# Mutating a nanobody against a plasmid stabilization protein

A phenylalanine sits on a strand near the N terminus of the target, beside helices rich in leucine and lysine. The target is a plasmid stabilization protein from the FCB group of bacteria, possibly a single domain of it, and the binder is a 118-residue nanobody.

Target sequence: MKTTFNRYFLKDLGKLTSAAVKAEVAGVIIAVEQATSLAAIANLKKLKGYKTAYRIRVGDFRIGLVVENGNVEFVRIANRKDIYKLFP

Starting nanobody: QVQLQESGGGLVQAGGSLRLSCAASGTIISDYNMGWYRQAPGKERELVAGILKDDFTLYADSVKSRFTISRDNAKNTVYLQMNSLKPEDTAVYYCAALPIDTLNFDYWGQGTQVTVSS

Folding the sequences together gives this model.
Amino acid sequence: MKTTFNRYFLKDLGKLTSAAVKAEVAGVIIAVEQATSLAAIANLKKLKGYKTAYRIRVGDFRIGLVVENGNVEFVRIANRKDIYKLFP
Amino acid sequence: QVQLQESGGGLVQAGGSLRLSCAASGTIISDYNMGWYRQAPGKERELVAGILKDDFTLYADSVKSRFTISRDNAKNTVYLQMNSLKPEDTAVYYCAALPIDTLNFDYWGQGTQVTVSS
Repeated sequence: MKTTFNRYFLKDLGKLTSAAVKAEVAGVIIAVEQATSLAAIANLKKLKGYKTAYRIRVGDFRIGLVVENGNVEFVRIANRKDIYKLFP
Repeated sequence: QVQLQESGGGLVQAGGSLRLSCAASGTIISDYNMGWYRQAPGKERELVAGILKDDFTLYADSVKSRFTISRDNAKNTVYLQMNSLKPEDTAVYYCAALPIDTLNFDYWGQGTQVTVSS
């Protein structure tokens, strides 16, 4: 699927201190880029009450996504307890 | 005071190459996550490429394999090598220095125009 990054995504990614978590996030980005549909994306959940907002679980972290017309925007990354304050 | 100055923009034929430079003063770029962003007329500013403090790199899908971000900490400079340029790459390109903590501002350059003609 076609992917873009929100201007805040690099800043969030830079706050991650674990090399292992960063590698998992890189793997998620590649998997989304290669996916032919949302159904092919592991650990993806649609956010209730939102038309285009999704999240992906990566250990204790969550990646916030906006998906429209087959395009995926990576918006935010945060710890599971903080993501709801930042995304959507 | 932190200043970022982009250079290397200009007019280039489709299929050509340019190298953008972002020289920093008033700070040490090795302490920052650095990014190249672009904004075409009528569009929102988008992340093109990023390089983290630990040299982890990130690229937008539209530029993957064509663009390479790098940094030279000794020269306090970040580069964007742009190969196989397309008319769709036409934009103002901005360098950004992104501090990790929430107490510091993000720092932006004034931008450099890149125009790719067919």

All structures and effects on binding were computed by structure prediction, and none was measured. Numbering runs sequentially along each chain, without an antibody scheme.

In the starting model, the binder's CDR2 lay across the target's Phe5, Leu10 and Leu13, while salt bridges reached the target's Lys11, Lys22 and Glu33. Each round mutated the working design, the best nanobody up to that point.

## Round 1: I28T and T57I

Neither Ile28 in CDR1 nor Thr57 in CDR2 touched the target consistently. After the mutations, the modelled interface was plausibly more stable, and both were kept. The new side chains made no lasting contact either, so the contacts do not explain the gain.

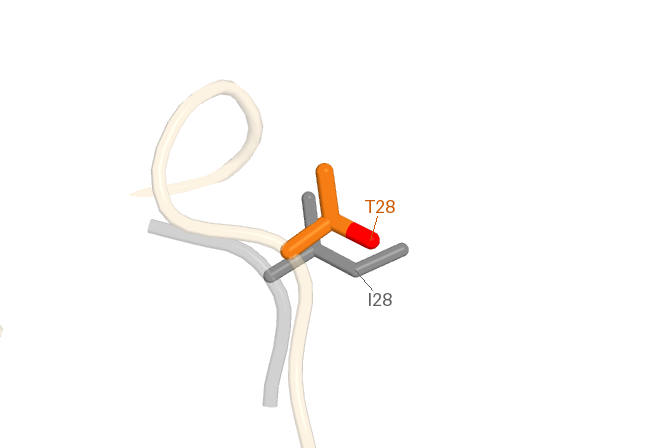
I28T, with no target residue near enough to draw; close-ups show old side chains in gray, new ones in orange and target residues in blue. Dashes in these pictures mark polar contacts in a single prediction; the text follows the consensus of the predictions, so the two can differ.

## Round 2: G35P, F56Y and L58P

Gly35 in CDR1 grazed the target's Leu10. In CDR2, Phe56 rested against the target's Leu13, Lys22 and Ala26, and Leu58 against its Phe5 and Phe9. The trio was predicted to be highly detrimental to binding and was discarded. No reliable complex emerged. Proline removes a backbone hydrogen-bond donor and may have distorted the fold, though no single mutation can be blamed.

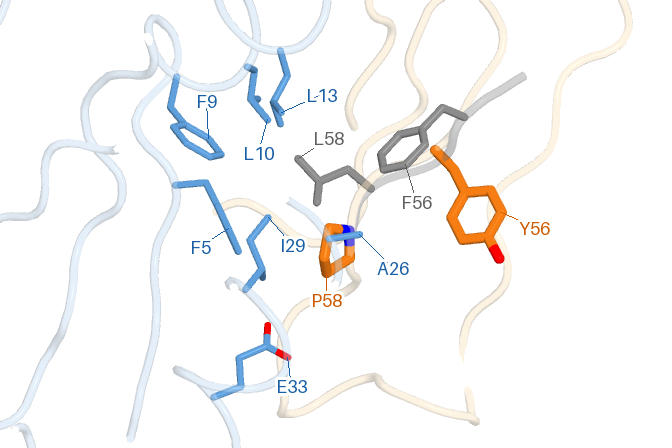
L58P and F56Y near the target's Phe5, Phe9, Leu13 and Ala26.

## Round 3: F56I and L58Y

Phe56 and Leu58 covered the hydrophobic patch spanning the target's Phe5, Leu13 and Ala26. With both replaced, the binder was expected to bind far worse, and the pair was dropped. Its placement became uncertain. Moving the aromatic bulk from position 56 to 58 may have spoiled the fit.

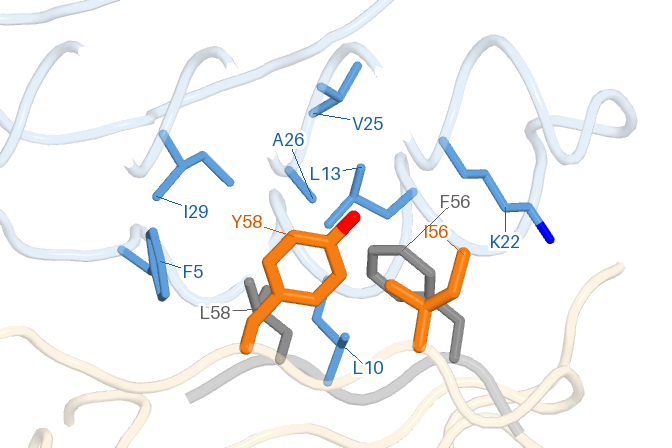
L58Y and F56I beside the target's Phe5, Leu10, Leu13 and Ala26.

## Round 4: D54S

Asp54 in CDR2 formed a salt bridge with the target's Lys22. Predicted binding was greatly diminished in the mutant, so aspartate stayed. The model found no dependable arrangement. Serine gave up the charge and was perhaps too short to find other polar partners.

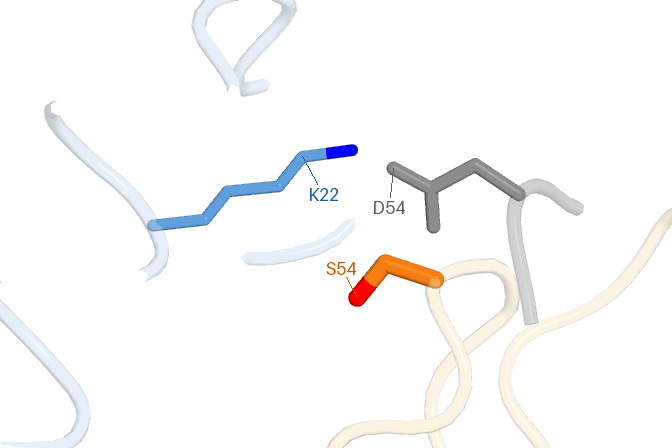
D54S beside the target's Lys22.

## Round 5: D54N, D55G and I100V

Asp54 paired with the target's Lys22, Asp55 had no regular partner, and Ile100 in CDR3 brushed the target's Lys15. The mutations tightened the predicted hold, and all three entered the working design.

Asn54 lay against the target's Gly14 and hydrogen-bonded to the backbone of Leu13, Gly14 and Leu16, while its own backbone bonded to Lys22. An amide can donate hydrogen bonds to exposed carbonyls, which a carboxylate cannot. Gly55 remained out of contact, and Val100 skimmed the target's Lys11 and Lys15.

Elsewhere, the binder's Tyr37 lost the target's Arg7, which now paired with the binder's Asp106, and the binder's Thr102 met the target's Tyr8. Asn54 offered an appealing explanation, but it was not tested alone.

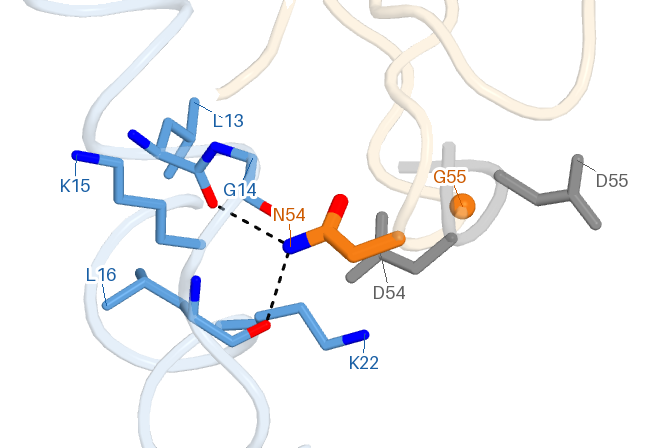
D54N and D55G by the target's Leu13, Gly14, Leu16 and Lys22, with the old binder laid onto the new pose.

## Round 6: N33D and F56Y

Asn33 in CDR1 lightly touched the target's Leu10, Lys11 and Gly14. Phe56 contacted the target's Leu13, Lys22, Ala26 and now Ile29. The modelled interface was plausibly much less stable afterwards, and neither mutation was kept. No convincing complex formed. Burying either a new charge or a hydroxyl could have been costly.

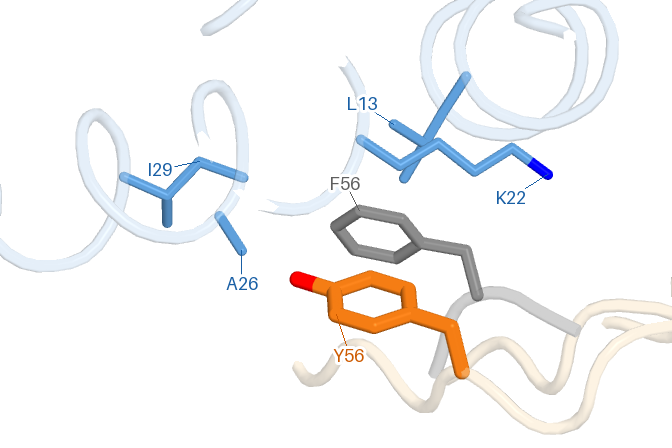
F56Y among the target's Leu13, Lys22, Ala26 and Ile29.

## Round 7: T102S and N104D

In CDR3, Thr102 leaned on the target's Tyr8 and Asn104 grazed its Lys11. The pair was predicted to benefit binding and was carried forward. Both contacts persisted, while the binder's Leu98 and Val100 settled against the target's Lys11 and Lys15, respectively. The added negative charge may have suited this basic helix, although Asp104 formed no salt bridge.

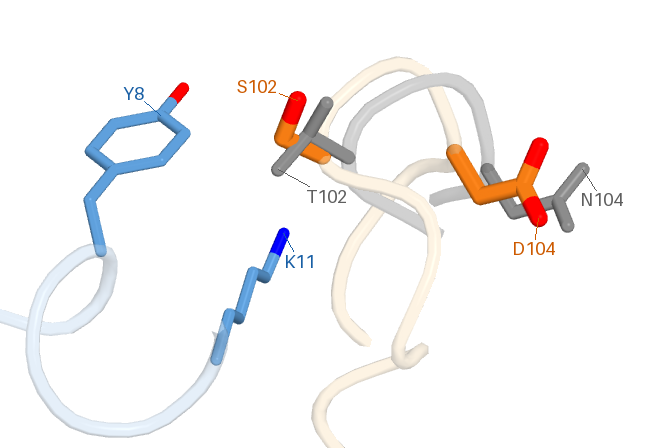
T102S and N104D near the target's Tyr8 and Lys11.

## Round 8: L98Y and V100P

Leu98 lay against the target's Leu10 and Lys11, and Val100 against its Lys15. With these mutations the binder was expected to bind much worse, and they were set aside. Tyr98 touched the target's Arg7 and Lys11 but left Leu10, and Pro100 scarcely reached Lys15. Weaker nonpolar packing was a likely cause.

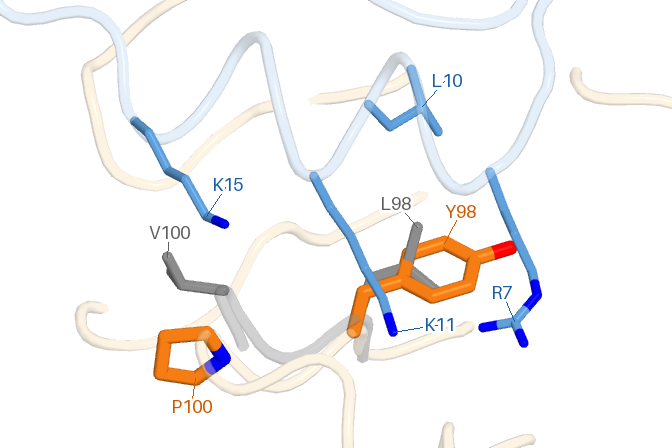
L98Y and V100P along the target's Arg7, Leu10, Lys11 and Lys15.

## Round 9: Y59V and S102W

Tyr59 in CDR2 brushed the target's Phe5 and Glu33, while Ser102 sat against its Tyr8. Predicted binding was diminished, so the working design stood. Val59 kept only a glancing contact with Glu33. Trp102 left Tyr8 and skimmed the target's Lys15 and Arg76, perhaps because it was too large for serine's place.

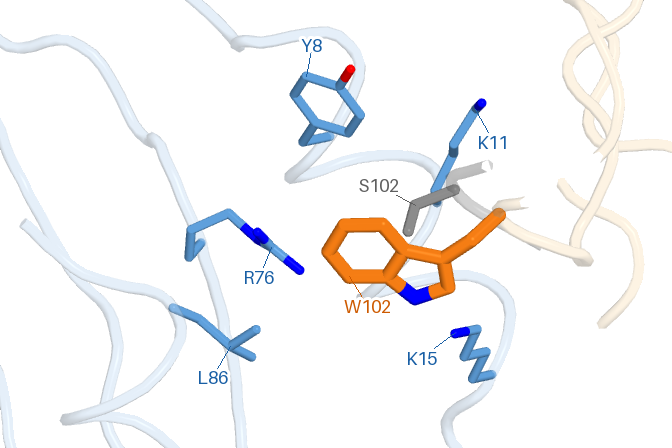
S102W near the target's Tyr8, Lys15 and Arg76.

## Round 10: N54Q, P99V and D106S

Asn54 bonded to the target's backbone around Gly14. In CDR3, Pro99 grazed the target's Lys11, and Asp106 bridged its Arg7 and Lys11. The predicted hold became far looser, and the set was rejected. The binder could not be placed reliably. Glutamine may have overshot the backbone groups, and serine could not form salt bridges, but the effects were inseparable.

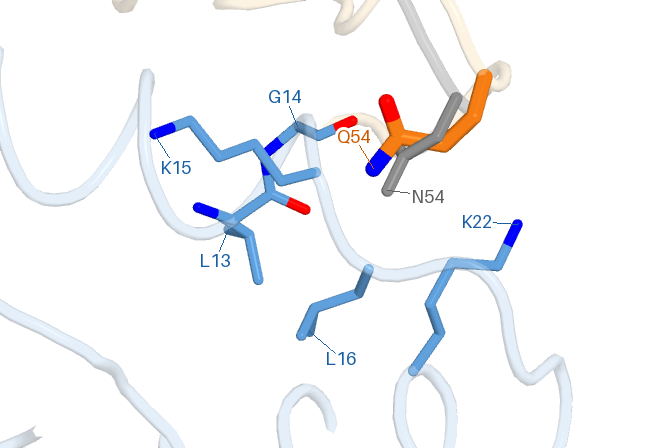
N54Q by the target's Leu13, Gly14, Leu16 and Lys22, with the variant laid onto the earlier pose.

## Round 11: F56L and L58I

Phe56 spanned the target's Leu13, Lys22, Ala26 and Ile29, and Leu58 touched its Phe5. The modelled interface was plausibly far less stable after these substitutions, and both were dropped. Ile58 kept Phe5 and gained Leu13, but Leu56 no longer reached Ala26 or Ile29, and the binder's Leu52 lost the target's Leu10. Shape apparently mattered as well as hydrophobicity.

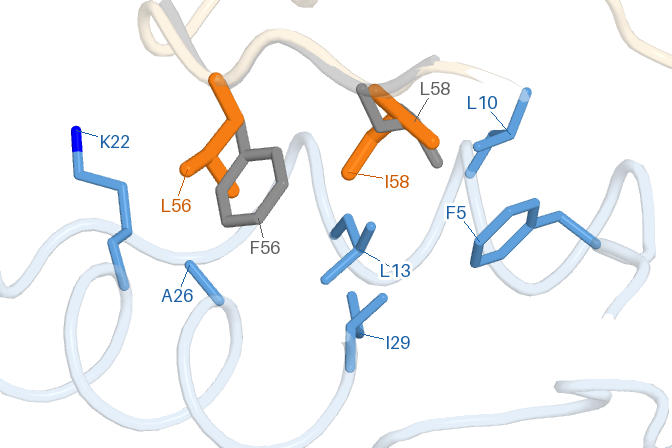
F56L and L58I against the target's Phe5, Leu13, Ala26 and Ile29.

## Round 12: L58W

Leu58 rested on the target's Phe5. This lone mutation was predicted to be severely detrimental, so leucine remained. No trustworthy complex was obtained. The indole ring probably did not fit a space suited to leucine.

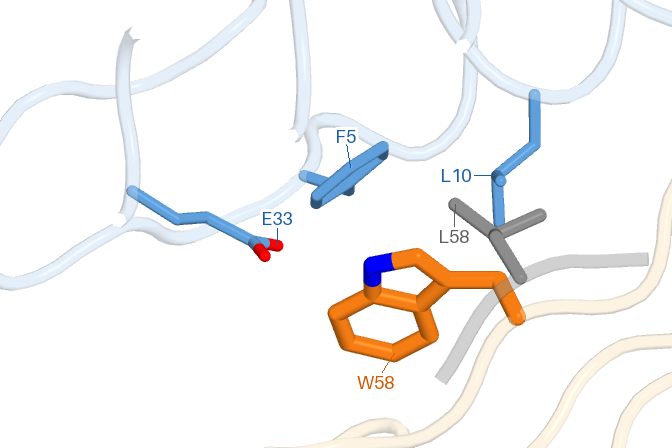
L58W near the target's Phe5, Leu10 and Glu33.

## Round 13: P99E and S102R

Pro99 lightly touched the target's Lys11, and Ser102 contacted its Tyr8. The mutant was expected to bind worse and was not retained. Glu99 made no salt bridge. Arg102 left Tyr8 to the binder's Leu103 and bonded to Lys11 through its backbone, while the binder's Leu98 lost Lys11. CDR3 seemed to have rearranged, possibly because a long cation suited this basic surface poorly.

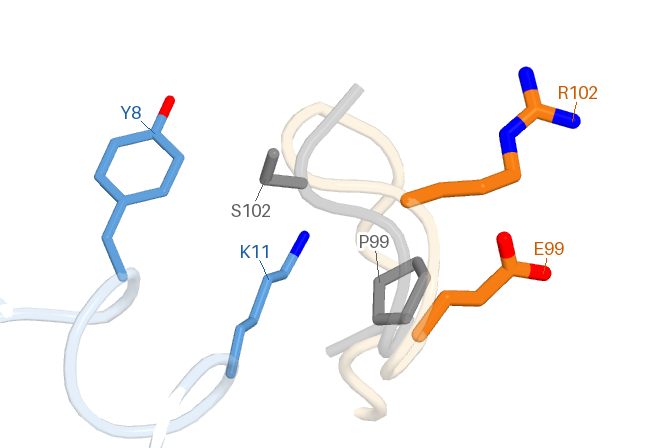
S102R and P99E beside the target's Tyr8 and Lys11.

## Round 14: N33T, V100W and D101E

Asn33 skimmed the target's Leu10, Lys11 and Gly14, Val100 lay on its Lys15, and Asp101 in CDR3 brushed its Lys11. Predicted binding was sharply diminished, and none of the mutations was kept. Thr33 met Leu10, Trp100 covered Gly14 and Lys15, and Glu101 had no lasting partner. Contacts were mostly gained, so they do not readily explain the loss.

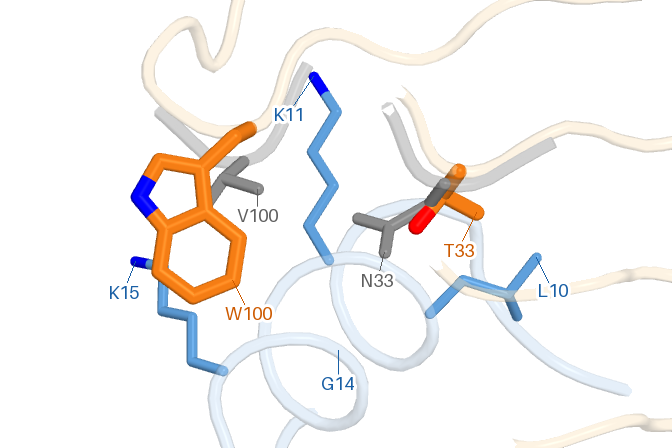
V100W and N33T by the target's Leu10, Lys11, Gly14 and Lys15.

## Round 15: V100A

Val100 contacted the target's Lys15. The mutation left the predicted hold tighter and joined the working design. Ala100 preserved that contact, suggesting that a methyl group sufficed and that more bulk may have hindered the loop's fit.

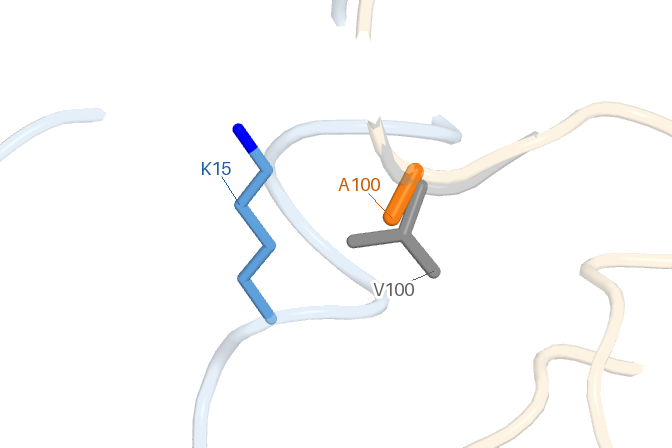
V100A next to the target's Lys15.

## Round 16: K53E, L98M and A100L

Lys53 in CDR2 grazed the target's Gly14, Leu98 lay against its Leu10 and Lys11, and Ala100 against its Lys15. The modelled interface was plausibly much less stable, so all three mutations were discarded. The binding arrangement was uncertain. Renewed bulk at position 100 could have contributed, as could either accompanying change.

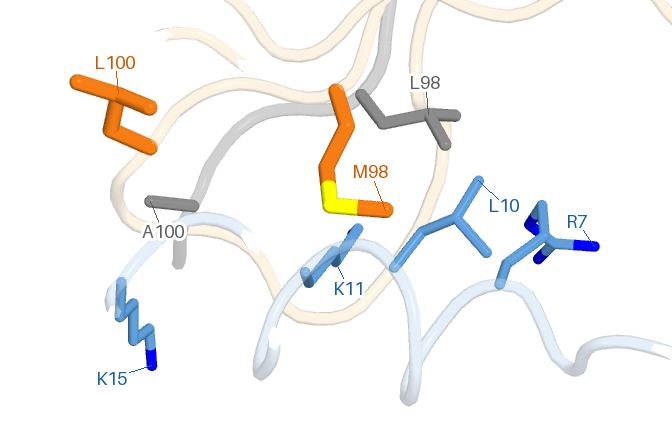
L98M and A100L near the target's Leu10, Lys11 and Lys15, with the variant laid onto the earlier pose.

## Round 17: D106A

Asp106 formed salt bridges with the target's Arg7 and Lys11. Its replacement was predicted to harm binding greatly, and aspartate was retained. Ala106 made no consistent contact. The binder's Leu103 gained the target's Tyr8 and Lys11, but its Leu52 and Leu98 both lost the target's Leu10. The carboxylate thus seemed to support nearby packing as well as pairing charges.

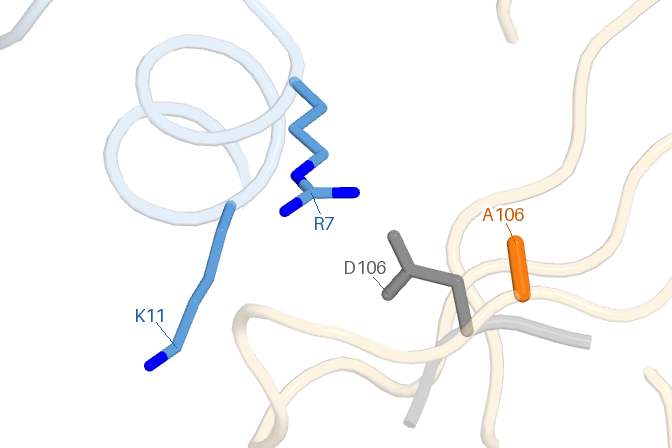
D106A facing the target's Arg7 and Lys11.

## Round 18: N33G and F56Y

Asn33 brushed the target's Leu10, Lys11 and Gly14, and Phe56 nestled among its Leu13, Lys22, Val25, Ala26 and Ile29. The mutant was expected to bind far worse and was rejected. The binder shifted: Gly33 lost contact, Tyr56 lost Val25 and Ile29, and Ser102 left the target's Tyr8. Every variant containing F56Y had fared badly, suggesting that a hydroxyl was unwelcome there, although it was never tested alone.

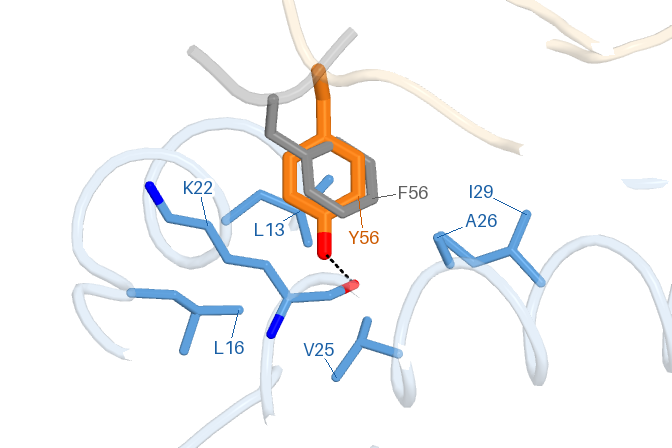
F56Y among the target's Leu13, Lys22, Val25, Ala26 and Ile29.

## The overall best design

The best design came from round 15 and carried I28T, D54N, D55G, T57I, I100A, T102S and N104D relative to the start. Its interface was modelled with confidence, and its predicted binding was far better than the starting nanobody's.

Final nanobody: QVQLQESGGGLVQAGGSLRLSCAASGTTISDYNMGWYRQAPGKERELVAGILKNGFILYADSVKSRFTISRDNAKNTVYLQMNSLKPEDTAVYYCAALPADSLDFDYWGQGTQVTVSS

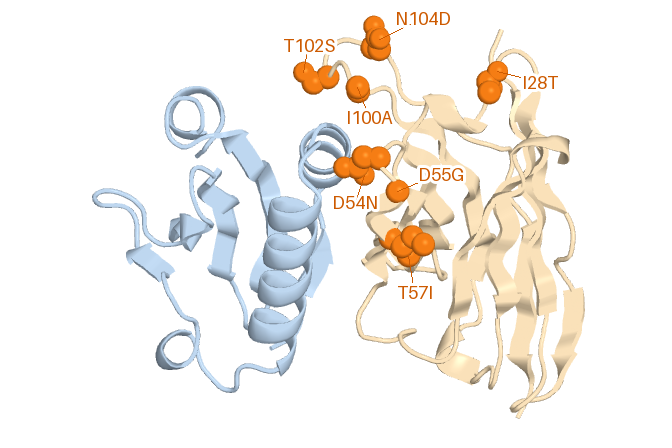
The final complex, with the target in pale blue, the binder in pale orange and side chains differing from the start as orange spheres.

## What this target wants from a binder

The predictions favored a closely fitted hydrophobic center. The binder's Phe56 covered the patch from the target's Leu13 to Ile29, while binder leucines at 47, 52, 58 and 98 gathered around the target's Phe5 and Leu10.

Around that center, they favored an acid at binder position 106 for the target's Arg7 and Lys11, and asparagine at 54 for the target's backbone near Gly14. Small residues at binder positions 100 and 102 suited the target's Lys15 and Tyr8. The binder's Lys64 paired with the target's Glu33, but was never varied.

Single mutations argued most clearly against tryptophan at 58, serine at 54 and alanine at 106. Combined mutations suggested, less firmly, avoiding replacements for Phe56 or Leu98 and bulky side chains at 100 or 102.